A loop phenylalanine, neighboured by leucines and acidic side chains, marked the site addressed on aminoglycoside N(6')-acetyltransferase type 1 from Bacillota. The binder was a 65-residue helical miniprotein. All structures and all changes in binding were computed, and none was checked by experiment.

Target sequence: MKIIYETIPCTEAYLDDLTSMAIDLWPENEFDELKASFEKLITSKKDRVFIAILEDLPIGFVHVSVRSDYVEGSSSTPVGYIEGVYVCPEFRKKRVSKALIEKAEYWAKGMGCTELASDVIQDNESSILFHKSIGFREVNRIVCFIKDIEV

Starting binder sequence: DDELQIARLRVLARRLERFPPDSPEAERAMRIADSFRSSSPEFRRQYRRLRQLYEEAKRARAARR

Predicted structure:
């Protein structure tokens, strides 16, 4: 039997699971600080978090937002923006991530968006290939510079 | 199946390592793990590790009082 999971909006009941998964994605964050951010975010009008649940165990999430400022490569406003997408390595399959993105896309459409955007660090080849496989096109790559300011 | 249940135990252990000591999600994690049935040595090792993490969290919570 194949793995059966469902994708639902995240609620407070899953905040610790969500926060743990998000630390897997962004390991530089402190648990309590990130959890507090998600508490605000899951009730925000401009954001939505969906989780993929396998028999009461969250195995992935997506955070989508509505952006009204400039989005690289966009031709409309507002734009749906994938802020993060994650699936546990033990369950990492194109179908789970695709289902999460489809939920995010449907939500963004209901918010009045006609475009969905995302970004990937350029050495993440698997994510680049994944995005292309589900209909995204690469629109730019950037080189970032930073300099300390002497006092 | 056994491989699926072992994968789920690994996920649960990773969650328990990060959960705050008083997290209600820790109790759900153990309920999920206790629903699994396997006699394999790998399953038993993973379950034992998970149980140890859970008991450590409970002790840390009690010590804070």
């Amino acid at each position: 039997m194949k793995i059966i999971y469902e994708t639902i909006p995240c609620t407070e009941a899953y905040l610790d699971d969500l926060t743990s998964m998000a630390i897997d994605l962004w390991p530089e964050n402190e648990f309590d600080e990130l959890k507090a951010s998600f508490e605000k975010l899951i009730t925000s009008k401009k954001d939505r978090v969906f989780i993929a649940i396998l028999e009461d165990l969250p195995i992935g999430f997506v955070h989508v937002s509505v952006r009204s400022d400039y989005v690289e490569g966009s031709s409309s406003t507002p734009v749906g923006y994938i802020e993060g997408v994650y699936v546990c390595p033990e369950f990492r399959k194109k179908r789970v991530s695709k289902a999460l993105i489809e939920k995010a896309e449907y939500w963004a459409k209901g918010m009045g968006c006609t475009e969905l955007a995302s970004d990937v660090i350029q050495d993440n080849e698997s994510s680049i290939l994944f995005h292309k496989s589900i209909g995204f096109r690469e629109v730019n790559r950037i080189v970032c510079f930073i300099k300390d300011i002497e006092v | 199946d056994d491989e699926l249940q072992i994968a789920r135990l690994r996920v649960l252990a990773r969650r328990l390592e990060r959960f705050p000591p008083d997290s209600p999600e820790a109790e759900r994690a153990m309920r999920i793990a206790d629903s699994f049935r396997s006699s394999s040595p790998e399953f038993r090792r993973q379950y034992r590790r998970l149980r140890q993490l859970y008991e450590e969290a409970k002790r840390a919570r009690a010590a804070r009082r």

The binder's first helix ran from target Phe91 and Leu57 to target Ser20 and Asp24, while the following loop and second helix lay near target Asp16 and Asp17. Each mutant was compared with the parent sequence, the best design up to that point. Residues below belong to the binder unless assigned to the target.

With glutamine in place of Leu4 and proline in place of Glu25, predicted binding was essentially unchanged. In the first helix, residue 4 traded target Ile3 and Phe91 for Met1 and Leu54. In the second, proline removed a negative charge near target Asp16 and Asp17 but also a backbone hydrogen bond to the former. Gains and losses may have cancelled, and the parent sequence was retained.

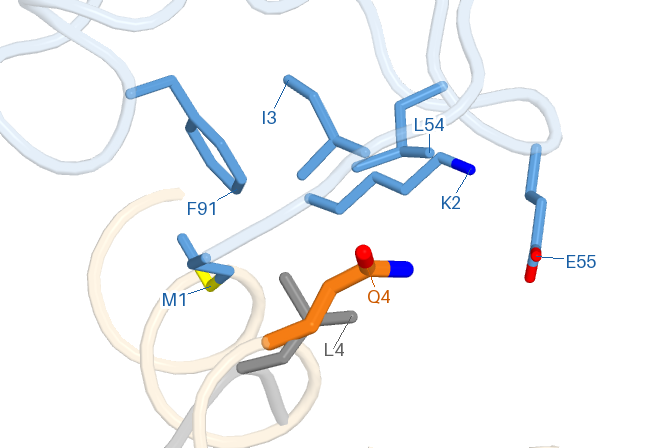
Glutamine in place of Leu4 near target Met1, Ile3, Leu54 and Phe91, with the old side chain gray, the new one orange and target residues blue. Throughout, dashed lines are the polar contacts of just the one model drawn; the text goes by what most predictions agree on, which may be fewer bonds.

Tyrosine in place of Arg8 and methionine in place of Arg15, both in the first helix, were predicted to diminish binding sharply. Arg8 had lain against target Leu54, Leu57 and Phe91 and paired with target Glu55, while Arg15 had paired with target Asp17. Neither replacement could form a salt bridge, but the mutant could not be placed reliably, leaving the cause uncertain.

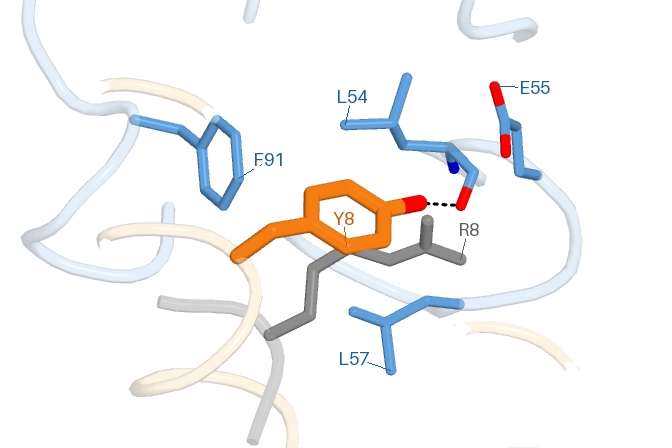
Tyrosine in place of Arg8, with target Leu54, Glu55, Leu57 and Phe91.

Isoleucine in place of Arg18 and tyrosine in place of Phe19 reduced predicted binding. At the end of the first helix, isoleucine still touched target Ile23 and Phe31 but gave up the hydrogen bonds to target Ser20 and the salt bridge to target Asp24. These losses probably outweighed a new hydrogen bond from the loop tyrosine to target Asp17.

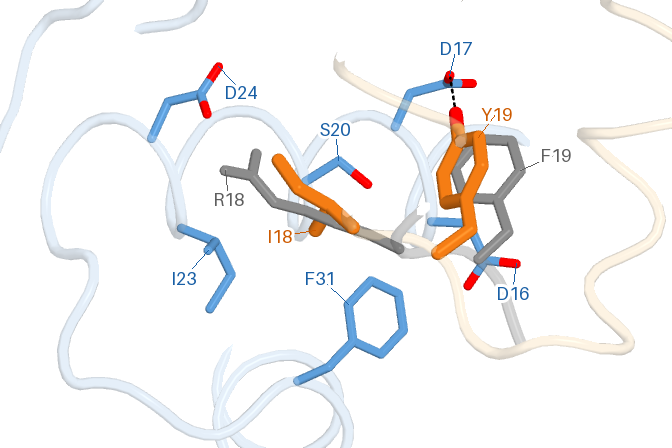
Isoleucine in place of Arg18 and tyrosine in place of Phe19, with target Asp17, Ser20, Ile23, Asp24 and Phe31.

For glutamate in place of Arg10, tyrosine in place of Phe19 and lysine in place of Glu25, predicted binding was reduced. Lys25 and Tyr19 both engaged target Asp17, but Glu10, in the first helix, brought a like charge close to target Glu90. Arg18 also lost its hold on target Ser20 and Phe31. Either change could have offset the gains.

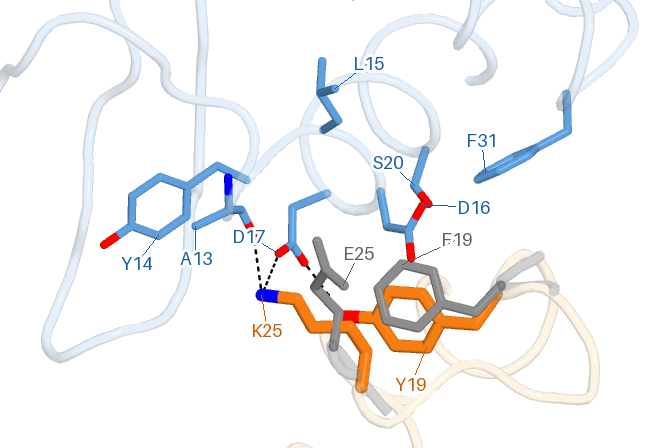
Lysine in place of Glu25 and tyrosine in place of Phe19, with target Ala13, Asp16 and Asp17.

Leucine in place of Arg15 and lysine in place of Arg18 were predicted to diminish binding greatly. Leucine lost the links to target Asp17, Met21 and Pro58, and bonded to target Ser20 only through its backbone. Lysine preserved the salt bridge to target Asp24 but not arginine's hydrogen bonds to target Ser20, suggesting that charge alone was insufficient here.

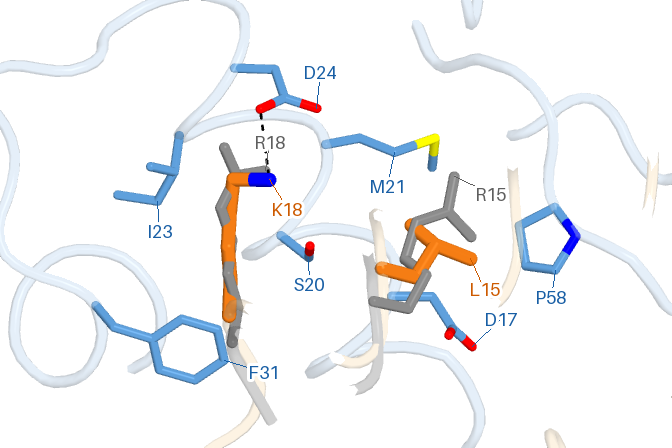
Lysine in place of Arg18 and leucine in place of Arg15, with target Asp17, Ser20, Asp24 and Pro58.

Isoleucine in place of Leu12 and asparagine in place of Arg15 improved predicted binding, and both were carried forward. Ile12, in the first helix, maintained the nonpolar contact with target Leu57. Asn15 exchanged arginine's contacts, including the salt bridge to target Asp17, for a hydrogen bond to target Ser20. That bridge was thus dispensable, and a short neutral amide may have suited the position better.

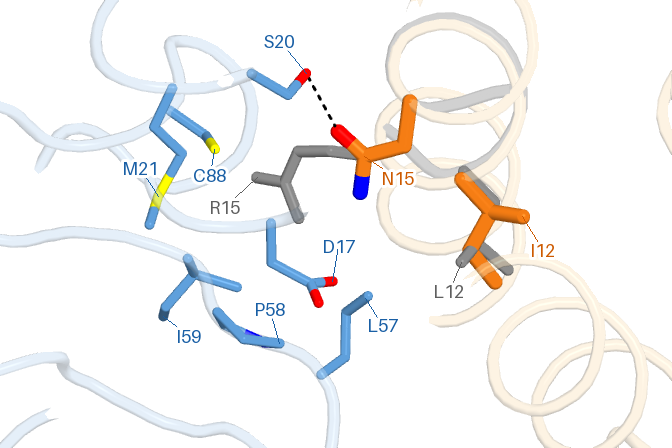
Asparagine in place of Arg15 and isoleucine in place of Leu12, with target Asp17, Ser20 and Leu57.

With proline in place of both Leu4 and Arg14, and tyrosine in place of Glu25, predicted binding fell steeply. No dependable complex emerged. Leu4 had touched target Phe91, Arg14 had bridged target Asp24 and Glu90, and Glu25 had rested on target Ala13 and Asp16. Besides removing those salt bridges, proline, which lacks a backbone amide hydrogen, may have distorted the first helix.

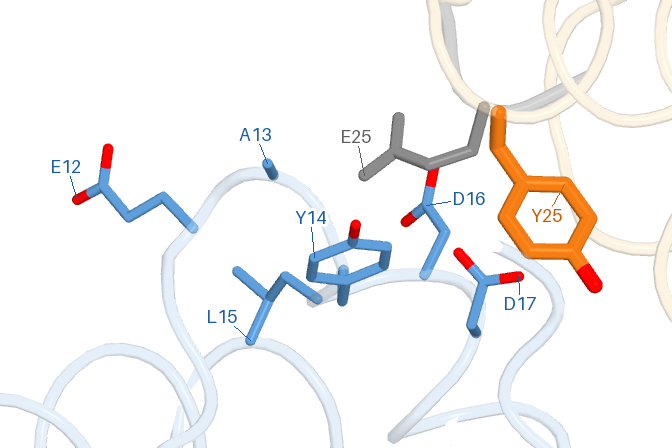
Tyrosine in place of Glu25, laid onto the earlier design's pose, with target Ala13, Asp16 and Asp17.

Alanine in place of Arg10, lysine in place of Pro20 and leucine in place of Lys58 were predicted to boost binding, and this mutant became the parent sequence. Alanine still touched target Glu90. In the loop, Lys20 gave up proline's contacts with target Asp16 and Phe31, while position 58, in the third helix, stayed off the interface. Glu25 no longer sat close to target Asp17, but the contacts did not clearly explain the gain.

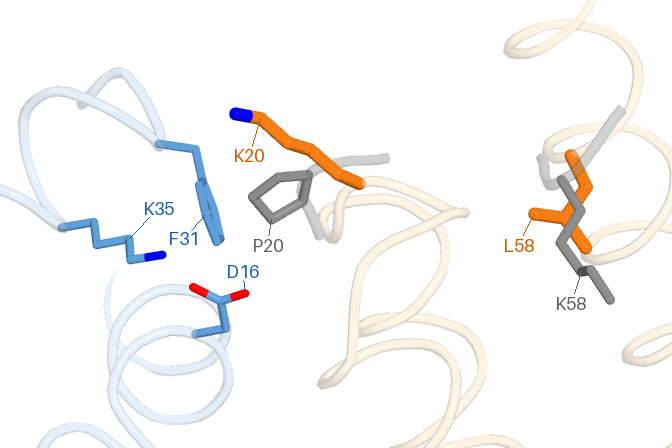
Lysine in place of Pro20 and leucine in place of Lys58, with target Asp16, Phe31 and Lys35.

Predicted binding was greatly reduced by methionine in place of Arg8 and tryptophan in place of Val11. The binder no longer settled into a credible position. Val11, in the first helix, had fitted against target Leu57, Cys88 and Phe91, where an indole ring was probably too bulky. Methionine also removed the charge that had paired with target Glu55.

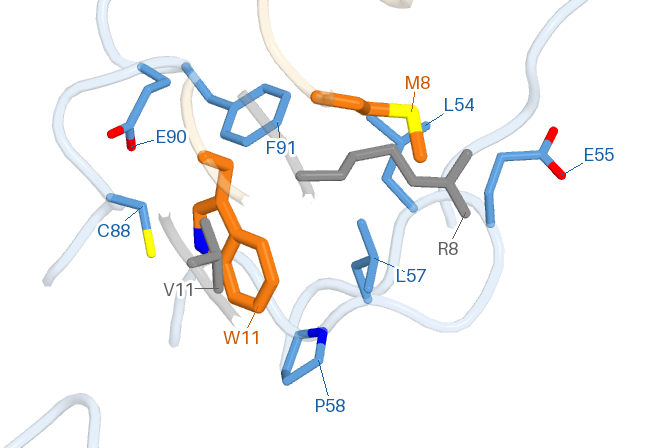
Tryptophan in place of Val11 and methionine in place of Arg8, with target Glu55, Leu57, Cys88 and Phe91.

Glutamine in place of Glu17 and glycine in place of Ser38 left predicted binding about the same. Neither position, in the first helix and a later loop respectively, touched the target consistently before or after substitution. The parent sequence was kept.

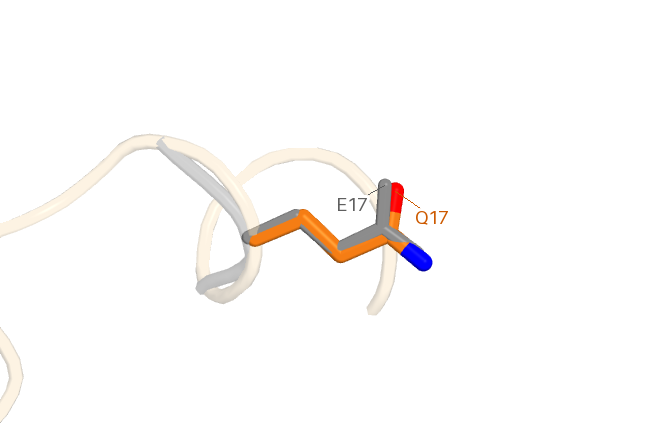
Glutamine in place of Glu17, with no target residue near enough to be drawn.

Asparagine in place of Leu4 and aspartate in place of Asn15 were predicted to diminish binding markedly. Asn4 only grazed the target where leucine had rested on its Met1 and Phe91. Asp15 retained the hydrogen bond to target Ser20 but placed a negative charge beside target Asp17. Since an amide at position 4 had been tolerated earlier, repulsion was the likelier cause.

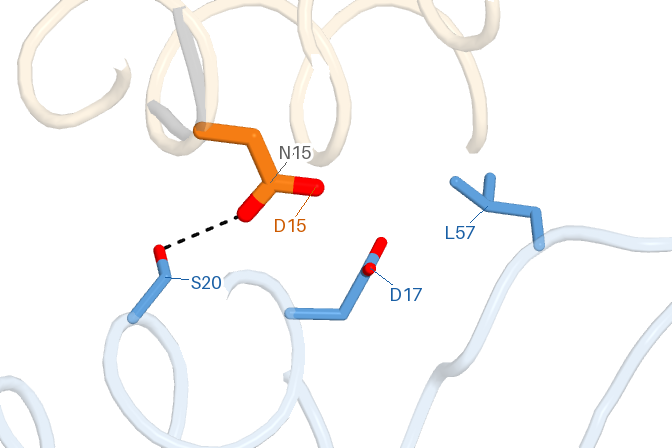
Aspartate in place of Asn15, with target Asp17, Ser20 and Leu57.

With methionine in place of both Arg8 and Phe19, predicted binding was reduced. Met8 lay against target Leu54, Leu57 and Phe91 but could not pair with target Glu55, whereas Met19 preserved the contacts with target Asp16 and Asp17. The missing salt bridge was a plausible cause, consistent with the other mutants lacking Arg8.

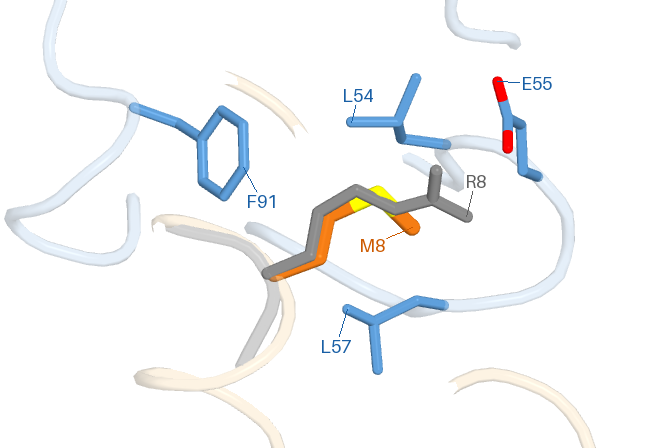
Methionine in place of Arg8, with target Leu54, Glu55, Leu57 and Phe91.

Phenylalanine in place of Arg18 and leucine in place of Phe19 caused a large drop in predicted binding. The mutant's position on the target was unresolved. Leucine removed the ring that had covered target Asp16 and Asp17, and phenylalanine could not reproduce arginine's bonds to target Ser20 and Asp24. As with the other substitutions of Arg18, losing its polar bonds probably contributed.

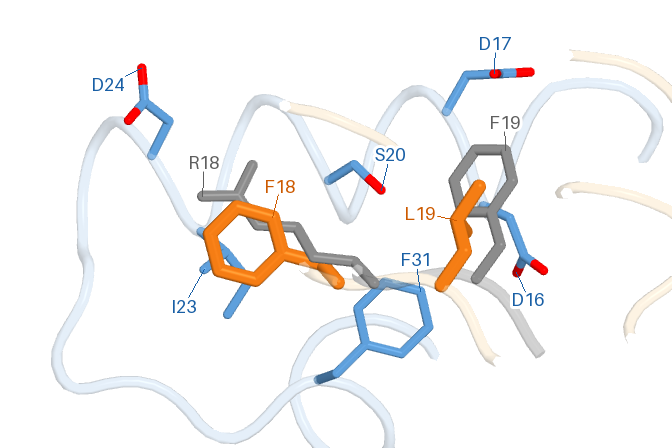
Phenylalanine in place of Arg18 and leucine in place of Phe19, with target Asp16, Asp17, Ser20, Asp24 and Phe31.

For serine in place of Glu25 and glutamate in place of Leu53, predicted binding was improved, and both substitutions were adopted. Serine replaced a like charge near target Asp16 with a hydrogen bond to it, and Phe19 gained contact with target Phe31. Position 53, in the third helix, remained away from the target. Serine was the more direct explanation, although it was not tested alone.

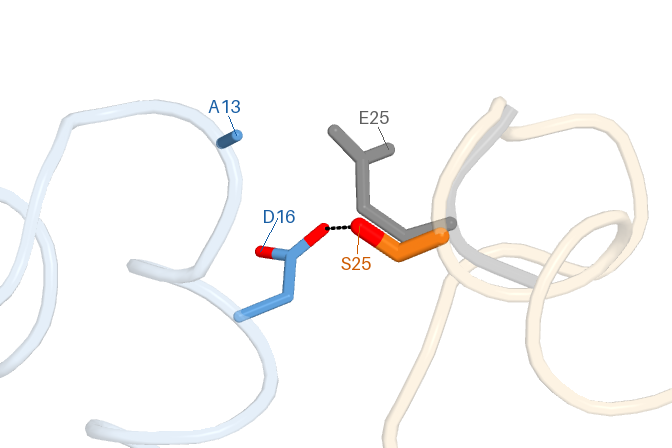
Serine in place of Glu25, with target Ala13 and Asp16.

Tryptophan in place of Asp1 and isoleucine in place of Arg28 were predicted to diminish binding. The terminal residue made no lasting contact in either form. In the second helix, isoleucine lost arginine's salt bridge to target Asp17, hydrogen bond to the target Ala13 backbone and contact with target Tyr14. Ile32 also left target Leu57, suggesting that Arg28 had anchored this helix.

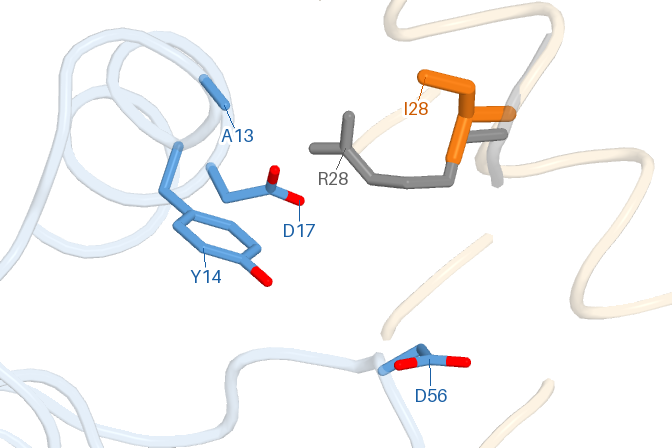
Isoleucine in place of Arg28, with target Ala13, Tyr14, Asp17 and Asp56.

Alanine in place of Asp2, leucine in place of binder Glu55 and valine in place of Arg61 strongly reduced predicted binding. None of these positions, in the first and third helices, engaged the target steadily before or after, so the contacts offered no explanation. Losing surface charges may have affected the binder's own fold.

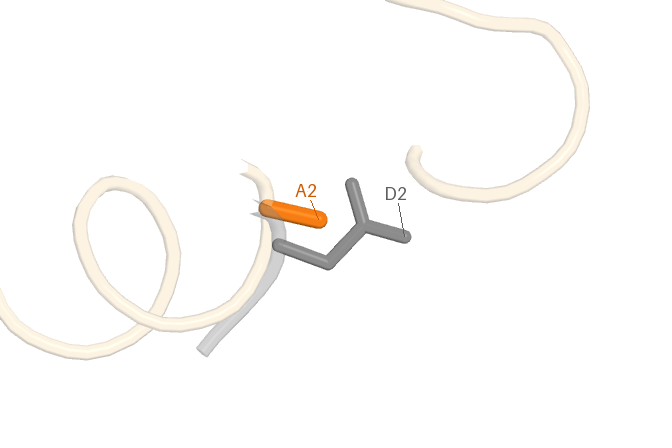
Alanine in place of Asp2, with no target residue within drawing range.

The best design overall carried Ala10, Ile12, Asn15, Lys20, Ser25, Glu53 and Leu58. Its interface was modelled with confidence, and its predicted binding was greatly improved over the start.

Final binder sequence: DDELQIARLAVIARNLERFKPDSPSAERAMRIADSFRSSSPEFRRQYRRLRQEYEEALRARAARR

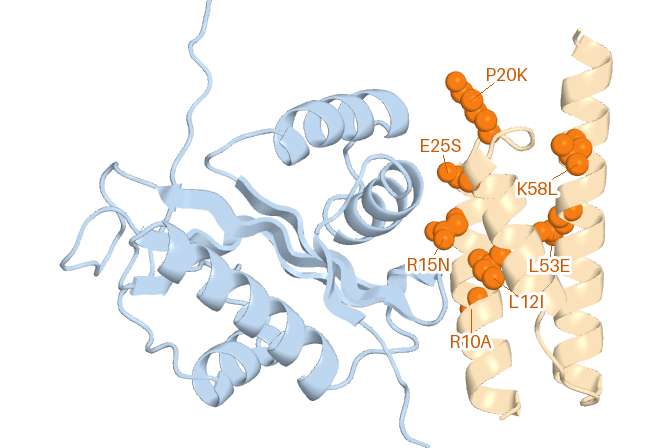
The final complex, with the target pale blue, the binder pale orange and side chains that differ from the start shown as orange spheres.

Although no substitution was tested alone, the predictions favored arginines that combined charge pairing with packing or hydrogen bonding: Arg8 at target Glu55, Arg18 at target Ser20 and Asp24, and Arg28 at target Asp17. Arg14, between target Asp24 and Glu90, also persisted. The patch around target Leu57, Cys88 and Phe91 was served by modest nonpolar side chains at positions 7, 11, 12 and 32, with Leu4 at its edge and Phe19 reaching target Phe31 farther along. Small, neutral hydrogen-bonding residues were favored at position 15, facing target Ser20, and position 25, facing target Asp16. The predictions argued against acidic residues beside the target's carboxylates, bulk at position 11, proline in the first helix, and assuming that surface charges outside the interface can be removed freely.